Substitutions in a minibinder against antibiotic biosynthesis monooxygenase

The target is an antibiotic biosynthesis monooxygenase from Betaproteobacteria.

Target sequence: MIRIMARITARSGREDELRSVLQDLLGPSRQESGCVSYELFQNQDDPLEFVTVEQWTDQAVADAHLASAHVAKAITLAAELLAQPPLIHRFSSID

Starting binder sequence: SREVEEAKEGYEEVIRLIEEVVRKHPEKRRDMEAIVRNFGGFFERLAAKLDPDADQLRVIVLAMRVFYERFRR

Predicted starting complex, target first:
Amino acid sequence: MIRIMARITARSGREDELRSVLQDLLGPSRQESGCVSYELFQNQDDPLEFVTVEQWTDQAVADAHLASAHVAKAITLAAELLAQPPLIHRFSSID
Amino acid sequence: SREVEEAKEGYEEVIRLIEEVVRKHPEKRRDMEAIVRNFGGFFERLAAKLDPDADQLRVIVLAMRVFYERFRR
């Protein structure tokens, strides 16, 4: 199991547009083979900040997701909306 | 394959461009390093496979270039 967490921060005033770009990822991502879960959150205290929390069955399907057409489209649409590059990390469970 | 080699060349080029921005504009180091951190190890892992998928490699290079162009300004 591979868990991915991405912190994605909008430029001031662009958070609604970013939310729409990120929401459009949910359906296609959840339909990918090996997607266990794919969730999107917005920080209640800082509405510019979004987090995806994702679980994939293995490294190969997580790699395929990040190299997918729908992620590439999202990156192209989101680049001008972001305050900084996404912070993307892969995690292993400690338990 | 030729397509895989071209993607590797594109990756090496974007790495050199990022390194140049960091050298000339140290204040942009955090953003440039984030691009490399997000995609560099990922590219290298996929490129090291016995039969790499050239389309996947090209998409990664495209993502790196999109963020490079956005954040080099």

However plausible they appear, the structures and binding effects described here are predictions, and none has been measured.

Swapping F67L into the starting binder, which serves as the initial template, is predicted to leave it a far weaker binder. Phe67, in binder helix 3, rests against a hydrophobic patch formed by target Ile75, Ala79, Leu82 and Pro86. Leucine is also nonpolar but smaller. The mutant cannot be placed reliably on the target, so its contacts offer no explanation.

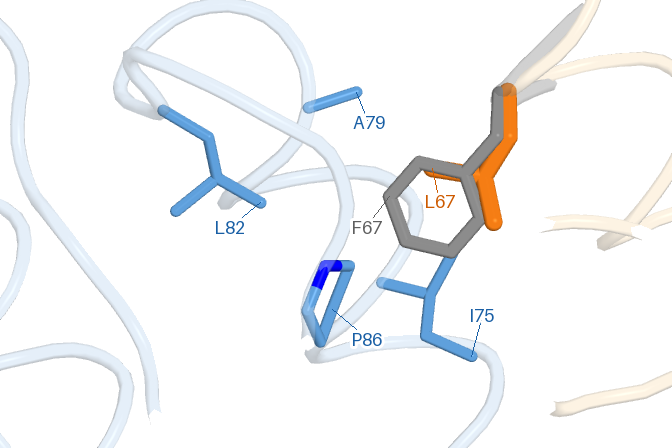
F67L laid onto the template's pose, with the old side chain in gray, the new one in orange, and target Ile75, Ala79, Leu82 and Pro86 in blue. Dashes in these pictures mark polar contacts in a single prediction; the text counts only contacts that most of the models share.

The mutant bearing R70K is expected to engage the target far less tightly than the template does. Arg70, in helix 3, lies against target Ala79 and Glu80, forms a salt bridge with Glu80 and hydrogen bonds to the backbone of Ala79 and Leu82, although the target's like-charged Arg11 is nearby. Lysine keeps the charge without the branched guanidinium group, but no dependable pose emerges and the cause remains uncertain.

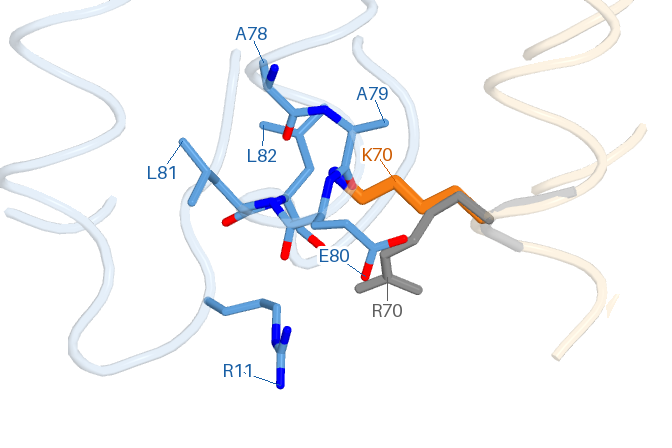
R70K laid onto the template's pose, near target Arg11, Ala79, Glu80 and Leu82.

Predicted affinity with V59L improves on the template. Val59, in helix 3, touches target Ala67, whereas leucine reaches Ser68 as well, and binder Ile60 gains contact with Ala67. The longer nonpolar side chain probably fills the space beside these small target residues better. This mutant becomes the template.

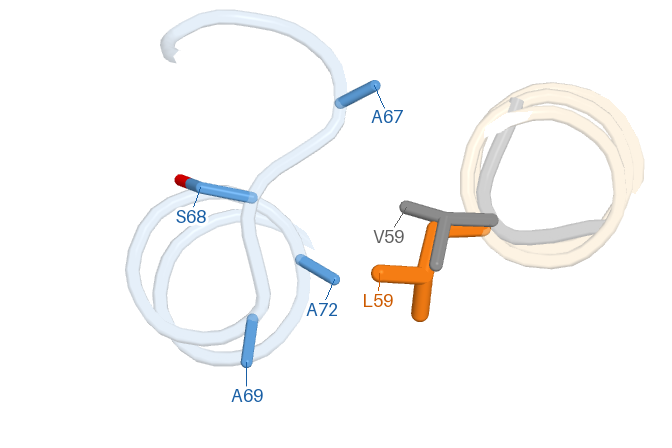
V59L beside target Ala67, Ser68, Ala69 and Ala72.

For the L62V mutant, the computed verdict is an impaired binder. Leu62, in helix 3, only grazes target Ala72, and valine makes no lasting contact. Binder Leu59 also loses its packing against target Ala67 and Ser68, which suggests that a residue at the margin can support a neighbor's fit.

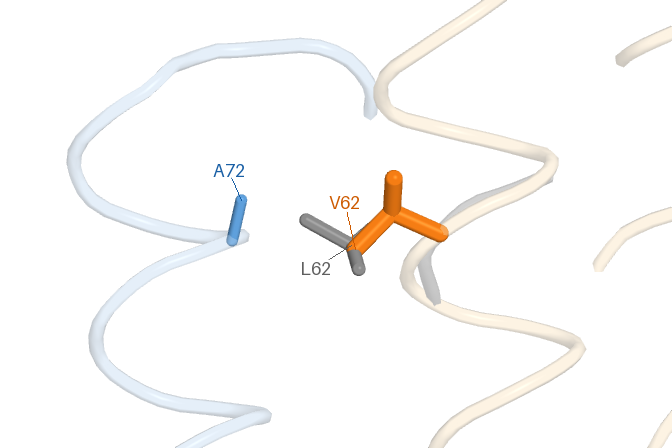
L62V with target Ala72.

Introducing F42W is predicted to weaken binding greatly. Phe42, in helix 2, lies against target Asp63, Leu66 and Ala67. Tryptophan keeps Leu66 and reaches target Arg90 but gives up Asp63 and Ala67, possibly because the larger ring cannot settle against the target helix.

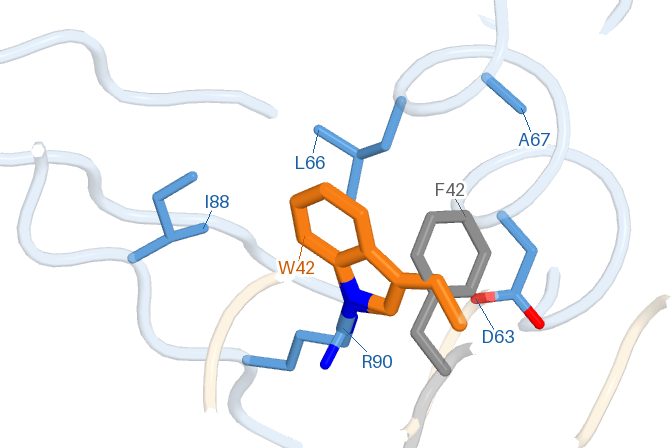
F42W among target Asp63, Leu66, Ala67, Ile88 and Arg90.

The binder carrying F71Y is modelled as holding the target much less tightly than the template does. Phe71, in helix 3, covers the target loop at Leu82, Ala83, Gln84 and Pro85. The hydroxyl added by tyrosine may lack room or a hydrogen-bonding partner there, although without a trustworthy pose for the mutant this is conjecture.

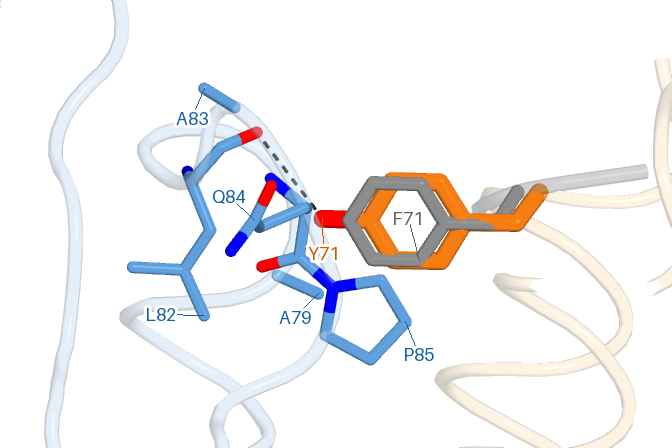
F71Y near target Leu82, Ala83, Gln84 and Pro85.

With F67L, now made on the template containing Leu59, predicted affinity rises. Here Phe67 contacts target Ile75, Leu82 and Pro86. Leucine retains Ile75 and Pro86, while binder Ala34 loses contact with target Pro85, so the contacts do not explain the gain. Only V59L distinguishes this mutant from the earlier F67L mutant, suggesting that the effect at position 67 depends on how the rest of helix 3 is seated. The template now carries V59L and F67L.

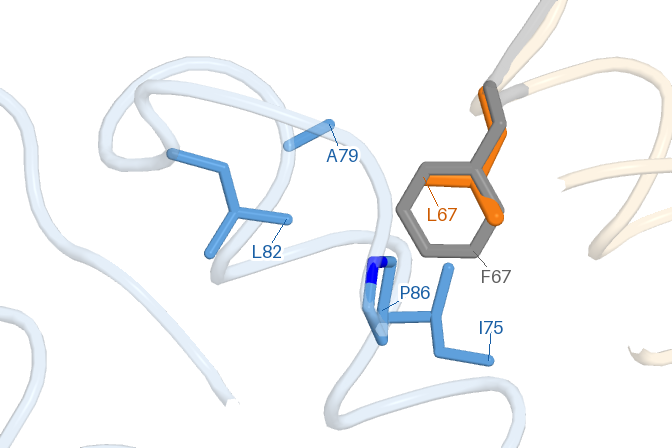
F67L with target Ile75, Ala79, Leu82 and Pro86.

The predicted verdict on the F42P mutant is an improved binder. In this template Phe42 meets target Asp63, Leu66, Ala67 and Arg90, of which proline keeps Asp63 and Leu66. Proline usually strains a helix, and the reduced contact does not itself account for the result. Taken with the tryptophan mutant, however, it suggests that a compact residue lets helix 2 fit better. F42P is carried forward in the template.

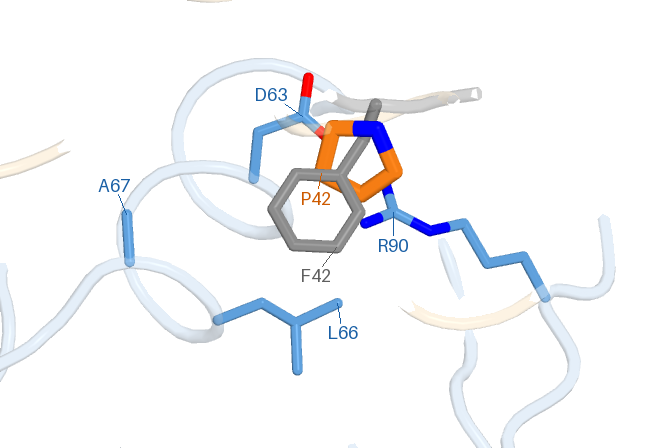
F42P beside target Asp63, Leu66, Ala67 and Arg90.

Swapping in L50P is expected to leave an about equally good binder. Position 50 lies in a binder loop, where neither residue makes sustained contact with the target and the backbone can presumably accommodate proline. The template keeps Leu50.

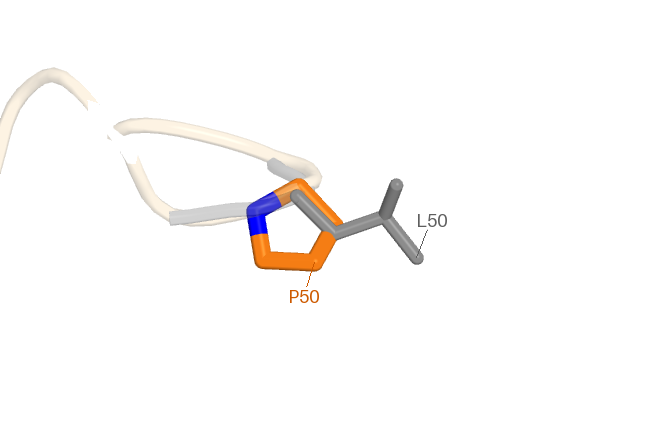
L50P, with no target residue close enough to be drawn.

The mutant bearing R70Q is predicted to engage the target about as tightly as the template does. Glutamine still lies against target Ala79 and Glu80 but lacks arginine's salt bridge and backbone hydrogen bonds. Removing the positive charge near target Arg11 may offset those losses. Lysine offers no such relief, although it was tried on a different template. Arg70 is retained.

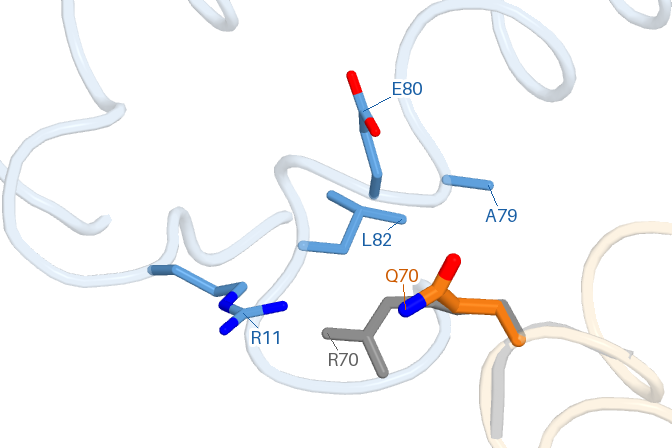
R70Q with target Arg11, Ala79, Glu80 and Leu82.

Computed affinity with R37K shows no real departure from the template. Arg37, in helix 2, brushes Leu87 and His89 on a target strand, and lysine brushes only His89. The charge is conserved and such glancing contacts probably contribute little. The substitution is not kept.

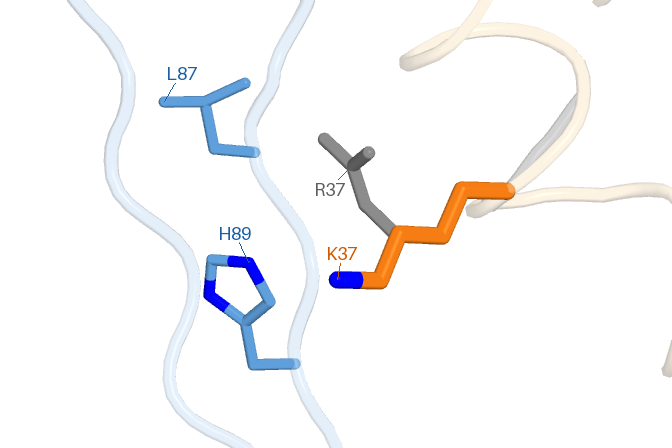
R37K near target Leu87 and His89.

For the L46N mutant, the modelled verdict is a roughly equivalent binder. Leu46, in helix 2, touches target Asp63, whereas the polar asparagine finds no stable partner on the target. Binder Leu59 and Ala63 also lose contact with target Ala72 and Ile75, respectively. These contacts appear dispensable in this setting, and the template is unchanged.

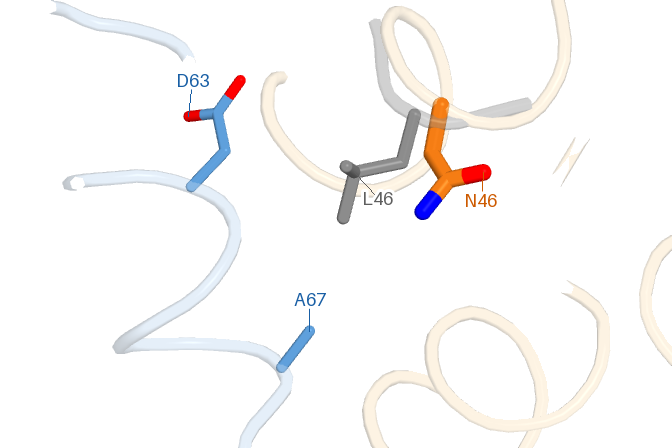
L46N with target Asp63 and Ala67.

Introducing D31E is predicted to make the binder far weaker. Asp31, in helix 2, sits against target Pro85, and glutamate holds no consistent contact with the target. Because the charge is the same, the longer side chain and lost packing are the likelier causes, though they do not fully explain so large a decline.

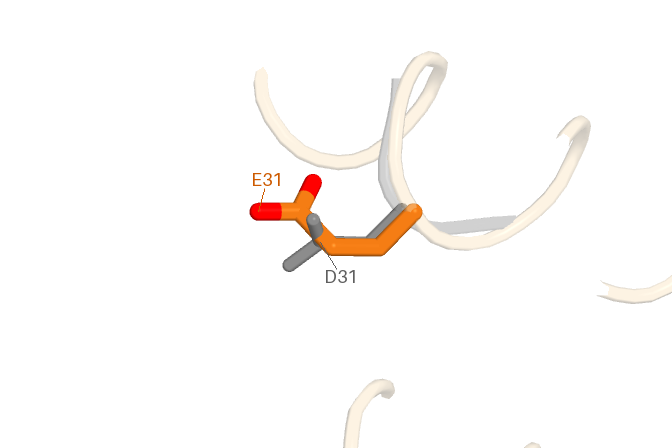
D31E with the old binder laid onto the new pose and no target residue close enough to be drawn.

The binder carrying R73N is expected to hold the target about as tightly as the template does. Arg73, at the binder's C terminus, forms a salt bridge with target Glu80 that the shorter, neutral asparagine cannot make. An ion pair at a chain end may be worth little, particularly when binder Arg70 pairs with the same glutamate. Arg73 stays.

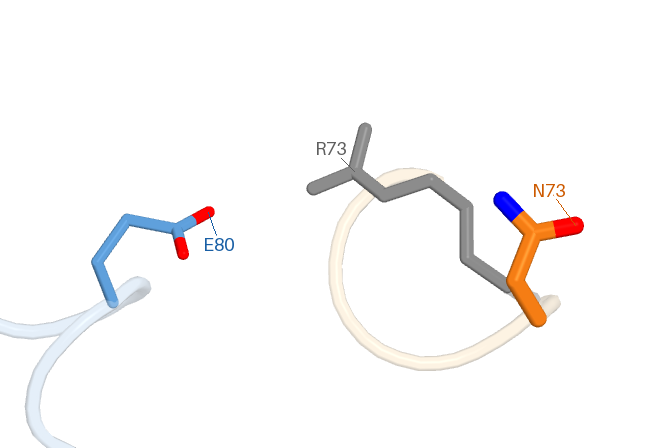
R73N with target Glu80.

Predicted affinity with V66L is essentially that of the template. Val66, in helix 3, contacts target Ile75, and leucine extends to Thr76 too. Binder Phe39 gains contact with target Leu66, while binder Ala63 loses target Ile75. The extra bulk seems to redistribute the packing without improving it, and Val66 is retained.

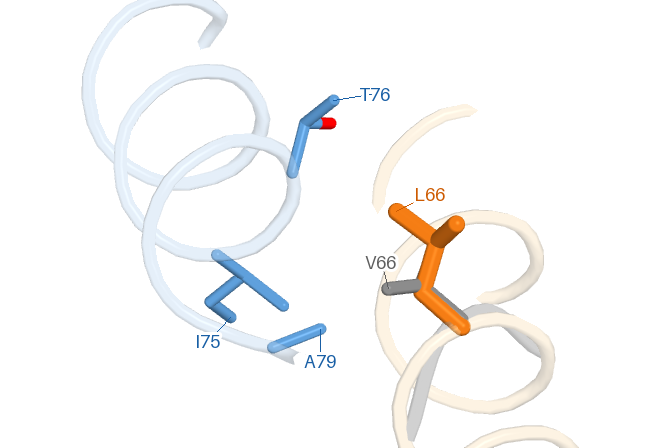
V66L beside target Ile75, Thr76 and Ala79.

The computed verdict on the D31F mutant is a comparable binder. Phenylalanine preserves aspartate's contact with target Pro85 and adds Gln84. Set beside D31E, this suggests that staying against Pro85 matters more than carrying a negative charge. The template keeps Asp31.

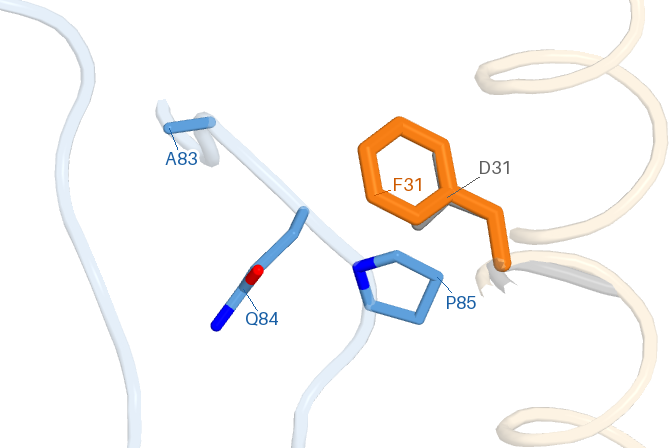
D31F near target Ala83, Gln84 and Pro85.

The best design overall combines V59L, F67L and F42P. It has a confidently modelled interface and is predicted to bind far better than the starting binder.

Final binder sequence: SREVEEAKEGYEEVIRLIEEVVRKHPEKRRDMEAIVRNFGGPFERLAAKLDPDADQLRLIVLAMRVLYERFRR

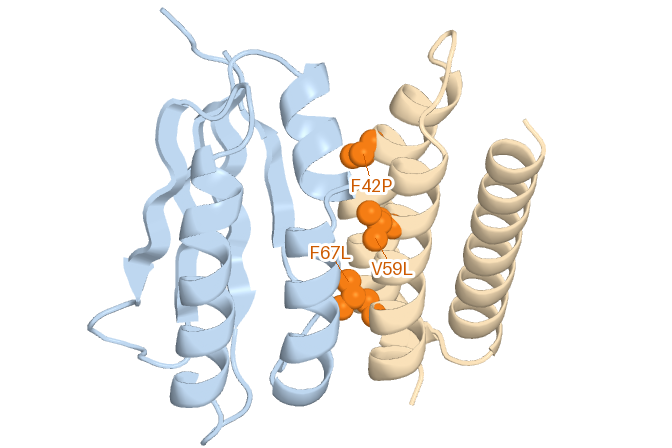
The final complex, with the target in pale blue, the binder in pale orange and the side chains that differ from the start as orange spheres.

The predictions favor a binder that lays mostly nonpolar side chains from helices 2 and 3 across the target surface from Asp63 to Pro86. Leucine suits position 59, against target Ala67, Ala69 and Ala72, apparently with support from binder Leu62. Once Leu59 is present, leucine also suits position 67, against target Ile75 and Pro86. The compact proline is the best residue tried at position 42, facing target Asp63 and Leu66. Target Pro85 is best met by phenylalanine at position 71 and by a side chain at position 31 that stays in contact, whether aspartate or phenylalanine.

Among the modelled polar contacts, binder Asn38 hydrogen bonds to the backbone of target Pro86 and Ile88, and binder Arg45 pairs with target Asp63, although no mutant tests either. On the final template, position 70 accepts arginine or glutamine, and positions 37, 46, 50, 66 and 73 tolerate the substitutions tried. The predictions argue against tryptophan at 42, tyrosine at 71, glutamate at 31, valine at 62 and, at least in the starting binder, lysine at 70, even though each is chemically close to the residue it replaces.